The target is the bacterial thiamine biosynthesis protein ThiS: MAGSSAGGLPAGPGFATFSAMAATIAIEVNGERREVPAPATVADLLARIGLDPRKVAVERNLEIVPRSTYATTALAAGDRLEIVHFIGGG

The starting binder is a nanobody, numbered sequentially along its chain: QVQLVESGGGSVQAGGSLRLSCAASGYTSSIKWYGWFRQAPGKEREGVAALLVRSGRAYYADSVKGRFTVSLDNAKNTVYLQMNSLKPEDTALYYCAAASRPIIYVGDPSSYDYWGQGTQVTVSA

Here is the predicted structure of the unmutated complex.
């Protein structure tokens, strides 16, 4: 740590970029544990899974996440998400 | 390992109501999702509604939202589909399905492991 930023890290590119890639959080998606890179938003998670945000419903910790907020809704360790993609409906 | 039996189908005039039942038996504690699907003659099977057992939260195809309600009586291992304001286009063979694994594509038949034999719903104009 001495002589650099926060734990030999950081910001940059720098030092063991492998350490920065170890920053993940554990969440549940539809009852199944997943580790995702941190920081991440709901939008980032949908993109990682490959889901079209216009075609899903998302609940986080039993509350609806409005679609307009997907890009600004941060995920936290221990979050429980329900993501539902309803194709073929109706 | 899981068996599903639908009942409650029949004929009704447009605007009417029907309630379908799906009795599950066998290793029902493994079920994470129930789904209702339907198939009209000459058409592909399509998702109608789905229910997550853990939360009781229900999800619906746009074409039935506001008219159909799915519910679960967990003590009886029976899922219901209440169908109100029925239209002729709701005429189909209705299937109950169950999945014992986490799924995201809840309206996709390929997500489900177990299927009933279907019950016919006919809605006349």
């Amino acid at each position: 740590m001495a002589g650099s930023s926060a734990g030999g890290l950081p910001a940059g590119p720098g030092f063991a970029t492998f350490s920065a890639m170890a920053a993940t959080i554990a969440i549940e998606v539809n009852g199944e544990r997943r580790e995702v890179p941190a920081p991440a938003t709901v939008a980032d998670l949908l993109a990682r899974i490959g889901l079209d945000p216009r075609k899903v419903a998302v609940e986080r910790n039993l509350e609806i996440v409005p679609r307009s907020t997907y890009a600004t809704t941060a995920l936290a360790a221990g979050d429980r998400l329900e993501i539902v993609h309803f194709i073929g409906g109706g | 390992q899981v068996q599903l039996v639908e009942s409650g189908g029949g004929s009704v005039q447009a605007g009417g109501s029907l309630r379908l039942s799906c009795a599950a038996s066998g290793y029902t504690s493994s079920i994470k999702w129930y789904g209702w699907f339907r198939q009209a003659p000459g058409k592909e099977r399509e998702g109608v509604a789905a229910l997550l057992v853990r939360s009781g939260r229900a999800y619906y195809a746009d074409s039935v939202k506001g008219r159909f309600t799915v519910s679960l009586d967990n003590a009886k291992n029976t899922v219901y589909l209440q169908m109100n304001s029925l239209k002729p286009e709701d005429t189909a063979l209705y299937y109950c399905a169950a999945a014992s694994r986490p799924i995201i594509y809840v309206g996709d038949p390929s997500s489900y492991d177990y299927w009933g034999q279907g019950t016919q719903v006919t809605v006349s104009a």

The site comprises target strand residues, including E59 and E82 to V84, and loops around N30, L51 and H85. The binder's CDR3 pairs with the backbone of target H85, while its CDR2 faces the glutamates. All structures and outcomes are computed predictions and may not reflect real binding.

## Design 1: Y59L+P102Y+I103Y+I104V

The predicted verdict on Y59L+P102Y+I103Y+I104V is strongly destabilizing for binding. The original residues touch target V84, E32, N30, L51 and H85, whereas the variant cannot be placed reliably. No single change can be blamed, and the starting binder remains the current lead.

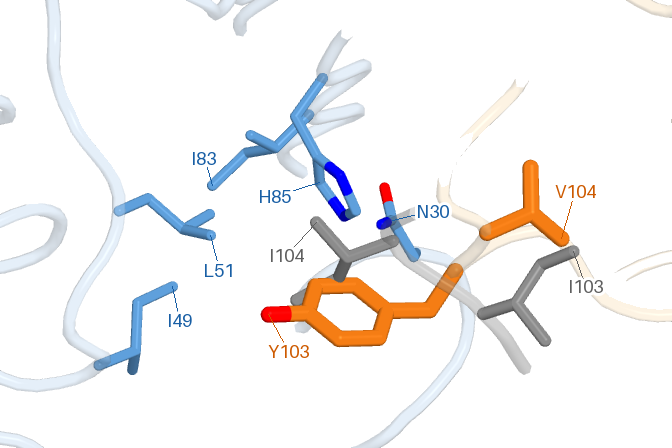
I104V and I103Y near target N30, L51 and H85, with old side chains gray, new ones orange and target residues blue. These views use one predicted model apiece and draw its polar contacts as dashes; only those that persist from model to model count as bonds in the text.

## Design 2: I104M

Through I104M, in CDR3, predicted affinity rises sharply. Isoleucine lies against target L51 and H85; methionine keeps the backbone hydrogen bond to H85 and reaches N30, L51 and I83. Its longer, flexible chain probably fits this largely nonpolar patch better. Elsewhere, binder S55 gains a hydrogen bond to target E59, and binder R54 trades its salt bridge with E82 for contact with L62. This becomes the current lead.

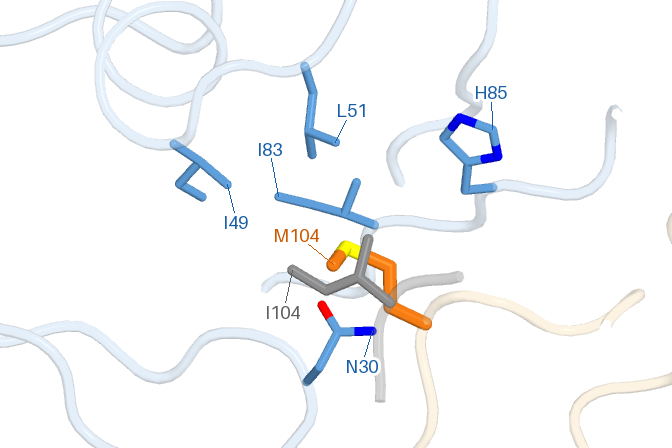
I104M beside target N30, L51, I83 and H85.

## Design 3: Y59W

In the modelled complex, Y59W binds far less favorably than the current lead. This CDR2 tyrosine rests on target A57, E59 and V84 and hydrogen-bonds to E59. Tryptophan touches V84 and F86 but loses that bond, suggesting that a larger ring cannot replace a well-placed hydroxyl.

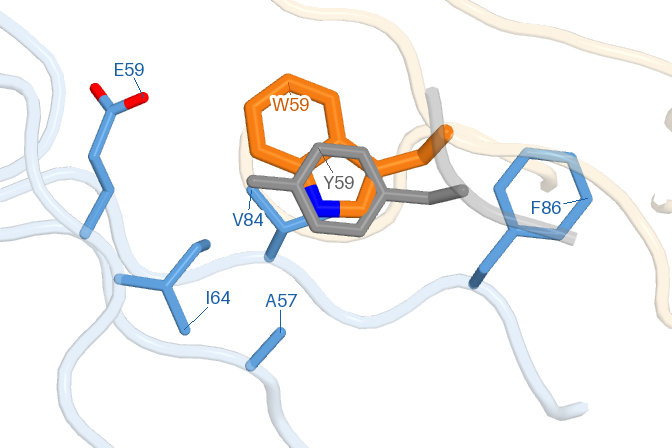
Y59W among target A57, E59, V84 and F86.

## Design 4: Y105S

If Y105S is introduced into CDR3, the target is expected to find a much looser partner. Tyrosine packs against target H85, whereas serine hydrogen-bonds to it. A small polar contact seems a poor substitute for the ring's broad surface.

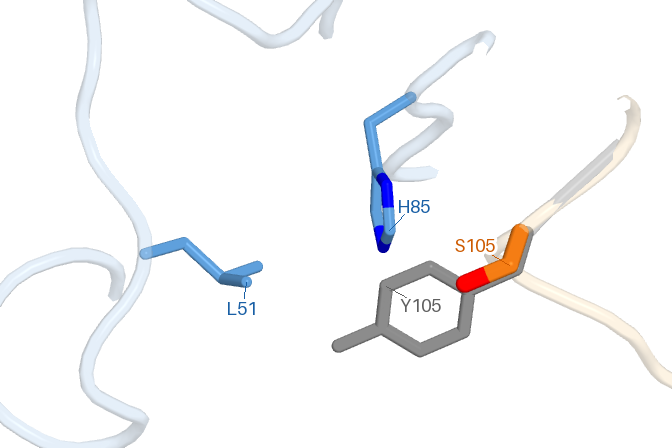
Y105S with target L51 and H85.

## Design 5: S55V

For S55V, in CDR2, the computed verdict is heavily destabilizing for binding. Serine hydrogen-bonds to target E59; valine has no hydroxyl and only grazes L62. Its neighbors R54 and R57 also lose contact with target L62 and I64, respectively, so the loop may sit differently.

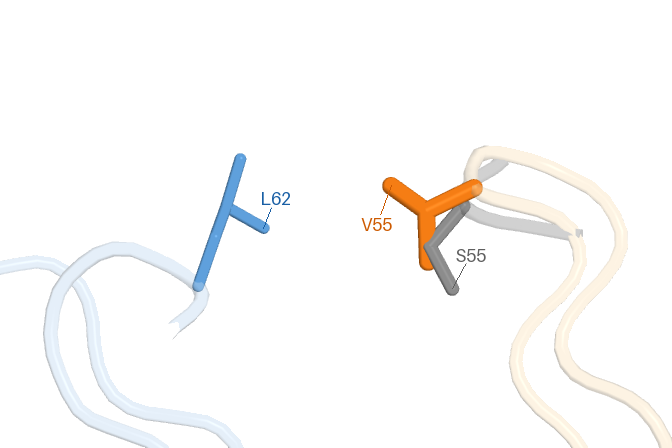
S55V near target L62.

## Design 6: R54K+S55N+R57G+Y105L

With R54K+S55N+R57G+Y105L, predicted affinity falls steeply. The replaced residues supply a hydrogen bond and a salt bridge to target E59, along with packing on L62, I64, R80 and H85. No dependable arrangement emerges for the variant, and the individual effects cannot be separated.

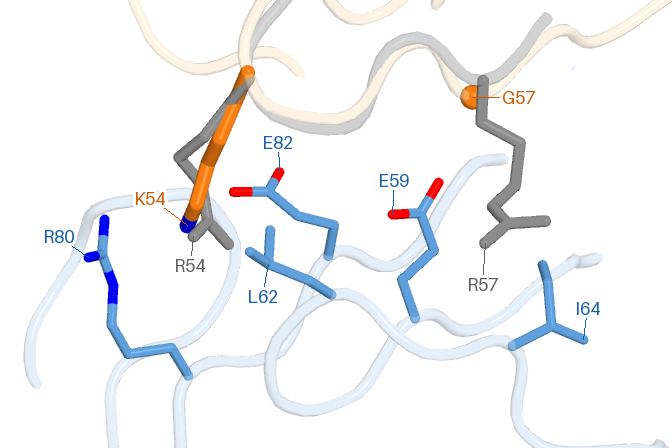
R54K and R57G with target E59, L62, I64, R80 and E82.

## Design 7: S55T+R57E+P102T+G107Y

The S55T+R57E+P102T+G107Y variant is modelled as binding much less favorably than the current lead. In CDR3, T102 hydrogen-bonds to the backbone of target N30, and Y107 extends along F86 to G89, which glycine could not do. In CDR2, however, T55 and E57 make no lasting contact, and binder Y59 loses its bond to target E59. Losing these polar links, perhaps through repulsion between the glutamates, may outweigh the added surface.

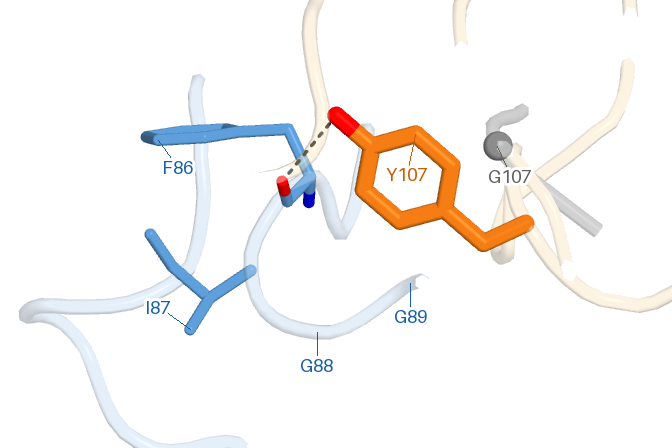
G107Y alongside target F86, I87, G88 and G89.

## Design 8: R57A

Given R57A, in CDR2, the binder is predicted to be a far looser partner. Arginine forms a salt bridge with target E59 and lies against E59 and I64. Alanine removes both charge and reach, either of which could explain why the model finds no convincing complex. The I104M design remains the current lead.

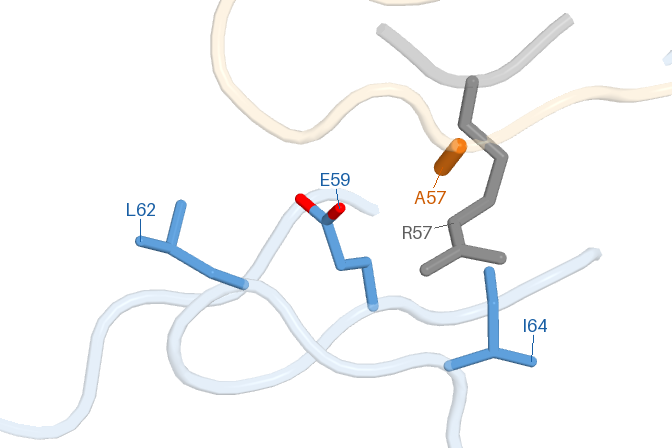
R57A near target E59, L62 and I64.

## Design 9: L52N

The change L52N, in CDR2, is predicted to stabilize binding. Leucine merely rests against target E82, while asparagine hydrogen-bonds to both E59 and E82. An amide of similar size plausibly suits these carboxylates better than a hydrocarbon does. The change is carried forward with I104M.

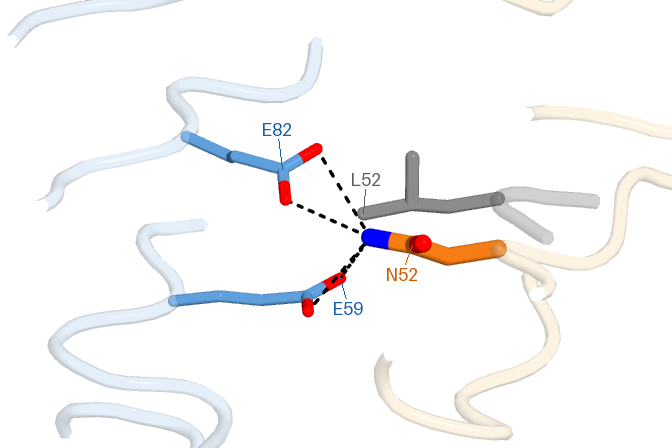
L52N with target E59 and E82.

## Design 10: S55D

On introducing S55D, computed affinity drops markedly. Serine now touches target L62 as well as bonding to E59, but the aspartate variant has no trustworthy placement. Replacing a hydrogen-bond donor with a negative charge beside a glutamate is the likely cause.

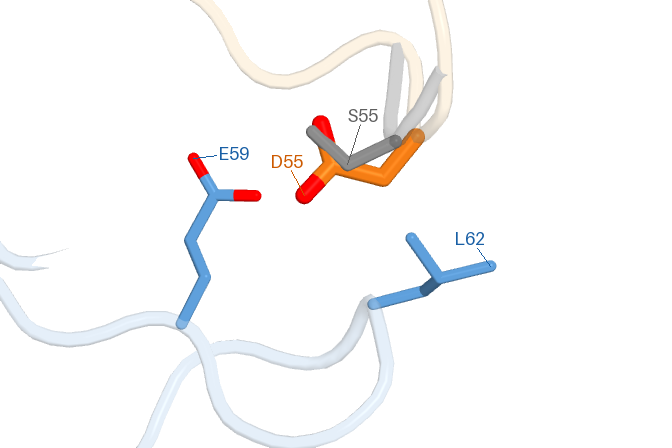
S55D near target E59 and L62.

## Design 11: S55Y

In the model, S55Y binds far less favorably than the current lead. Tyrosine lies on target E82, giving up serine's contacts with E59 and L62. Binder N52 and Y59 also lose their hydrogen bonds to target E59, although binder R57 regains a salt bridge there. A hydroxyl apparently helps only when a short side chain holds it in position.

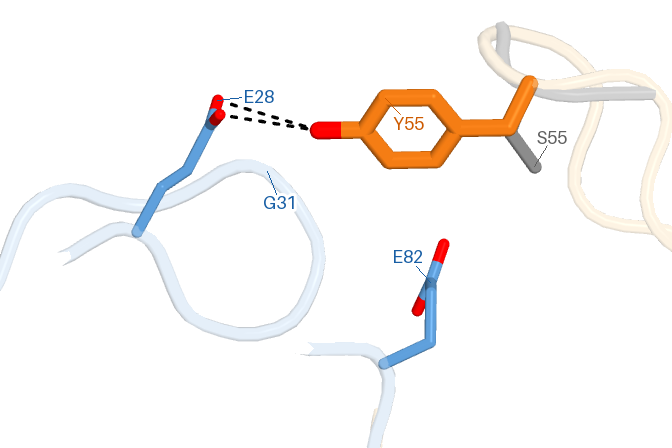
S55Y with target E28, G31 and E82.

## Design 12: M104R

If M104R is introduced, the target should, by prediction, find a much looser partner. Methionine nestles against target N30, L51 and I83, whereas the arginine variant yields no reliable complex. Arginine is also long and flexible, but burying its charge against leucine and isoleucine is probably costly.

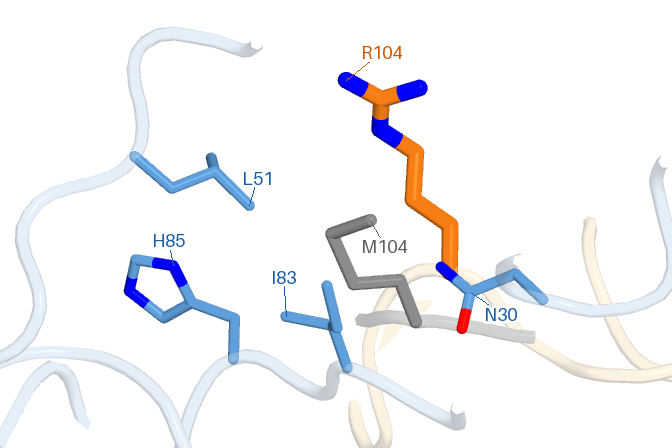
M104R beside target N30, L51, I83 and H85.

## Design 13: V106I

For V106I, in CDR3, the predicted verdict is roughly neutral. Both residues pack against target V84 and F86 and keep a backbone hydrogen bond with H85, so the extra carbon seems tolerated without benefit. The current lead retains valine.

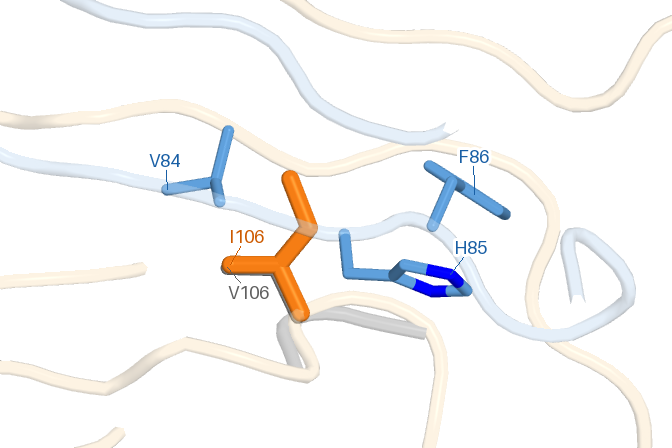
V106I against target V84, H85 and F86.

## Design 14: I31V+K32H+R57I+G107D

Through I31V+K32H+R57I+G107D, predicted affinity rises. In CDR1, position 31 makes no persistent contact before or after, but H32 packs on and hydrogen-bonds to target E82, which lysine did not engage. In CDR2, I57 keeps arginine's packing on target E59 and I64 and adds E63. In CDR3, glycine only brushes the target, whereas D107 touches F86 and I87 and hydrogen-bonds to the I87 backbone.

No one change can be credited, though position 57 evidently can do without a positive charge in this setting. All four join the current lead.

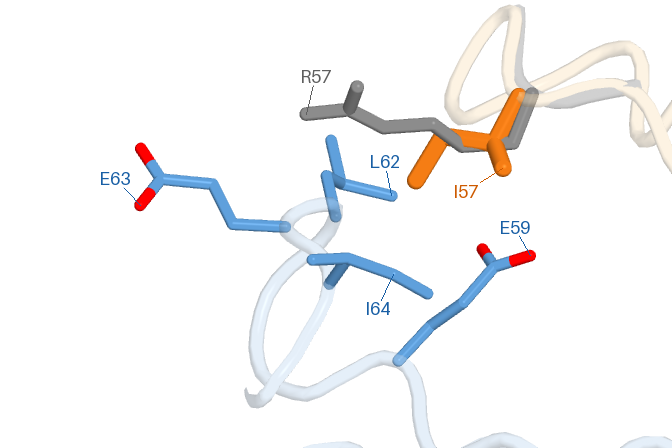
R57I among target E59, L62, E63 and I64.

## Design 15: M104L

The M104L variant is computed to bind about as favorably as the current lead. Leucine preserves the packing on target L51 and I83 and the backbone bond to H85, and adds contact with V84 and H85. Binder P102 loses touch with target G31, and I103 its bond to N30, perhaps offsetting those gains. Methionine is kept.

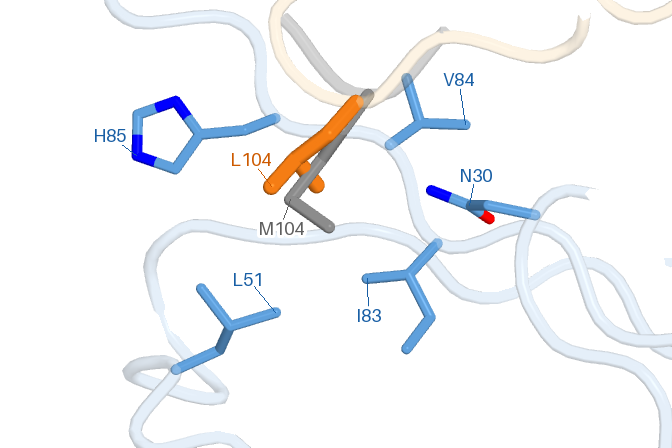
M104L with target N30, L51, I83, V84 and H85.

## Design 16: W33I+N52G+P102S+Y105R

With W33I+N52G+P102S+Y105R, the binder is expected to be a far looser partner. In CDR1, I33 lacks tryptophan's contact with target V84, and G52 gives up asparagine's bonds to E59 and E82. Binder S102 hydrogen-bonds to target N30 and E82, and R105 still lies on H85. The lost contacts plausibly dominate, although the changes are not tested separately.

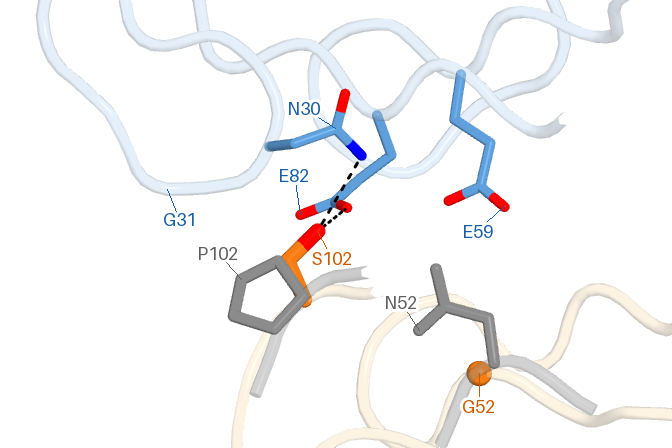
P102S and N52G near target N30, G31, E59 and E82.

## What the target wants

Design 14 is the best overall, with a confidently modelled interface and far better predicted binding than the start. It carries I31V+K32H+L52N+R57I+I104M+G107D.

Its sequence is: QVQLVESGGGSVQAGGSLRLSCAASGYTSSVHWYGWFRQAPGKEREGVAALNVRSGIAYYADSVKGRFTVSLDNAKNTVYLQMNSLKPEDTALYYCAAASRPIMYVDDPSSYDYWGQGTQVTVSA

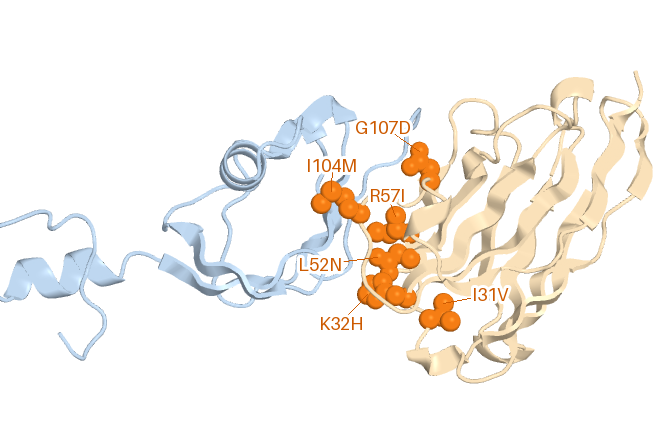
The whole final complex, with the target pale blue, the binder pale orange and side chains that differ from the start as orange spheres.

The predictions favor a CDR3 that pairs with the backbone of target H85 through binder positions 104 and 106, with nonpolar side chains on both. Methionine or leucine at 104 suits target L51 and I83, valine or isoleucine at 106 covers V84 and F86, and tyrosine at 105 lies against H85. Binder W33 adds further packing on target V84.

Around target E59 and E82, the predictions favor neutral, well-placed hydrogen-bond donors: asparagine at binder position 52, serine at 55 and tyrosine at 59. Position 57 appears to need enough bulk to reach target I64, as arginine and isoleucine do. Binder H32 and D107 add hydrogen bonds, but are supported only as part of a combined change.

The predictions disfavor arginine at 104, serine at 105, alanine at 57, tryptophan at 59, and nonpolar, acidic or bulky replacements at 55. New contacts elsewhere do not rescue the designs that give up their hydrogen bonds to target E59.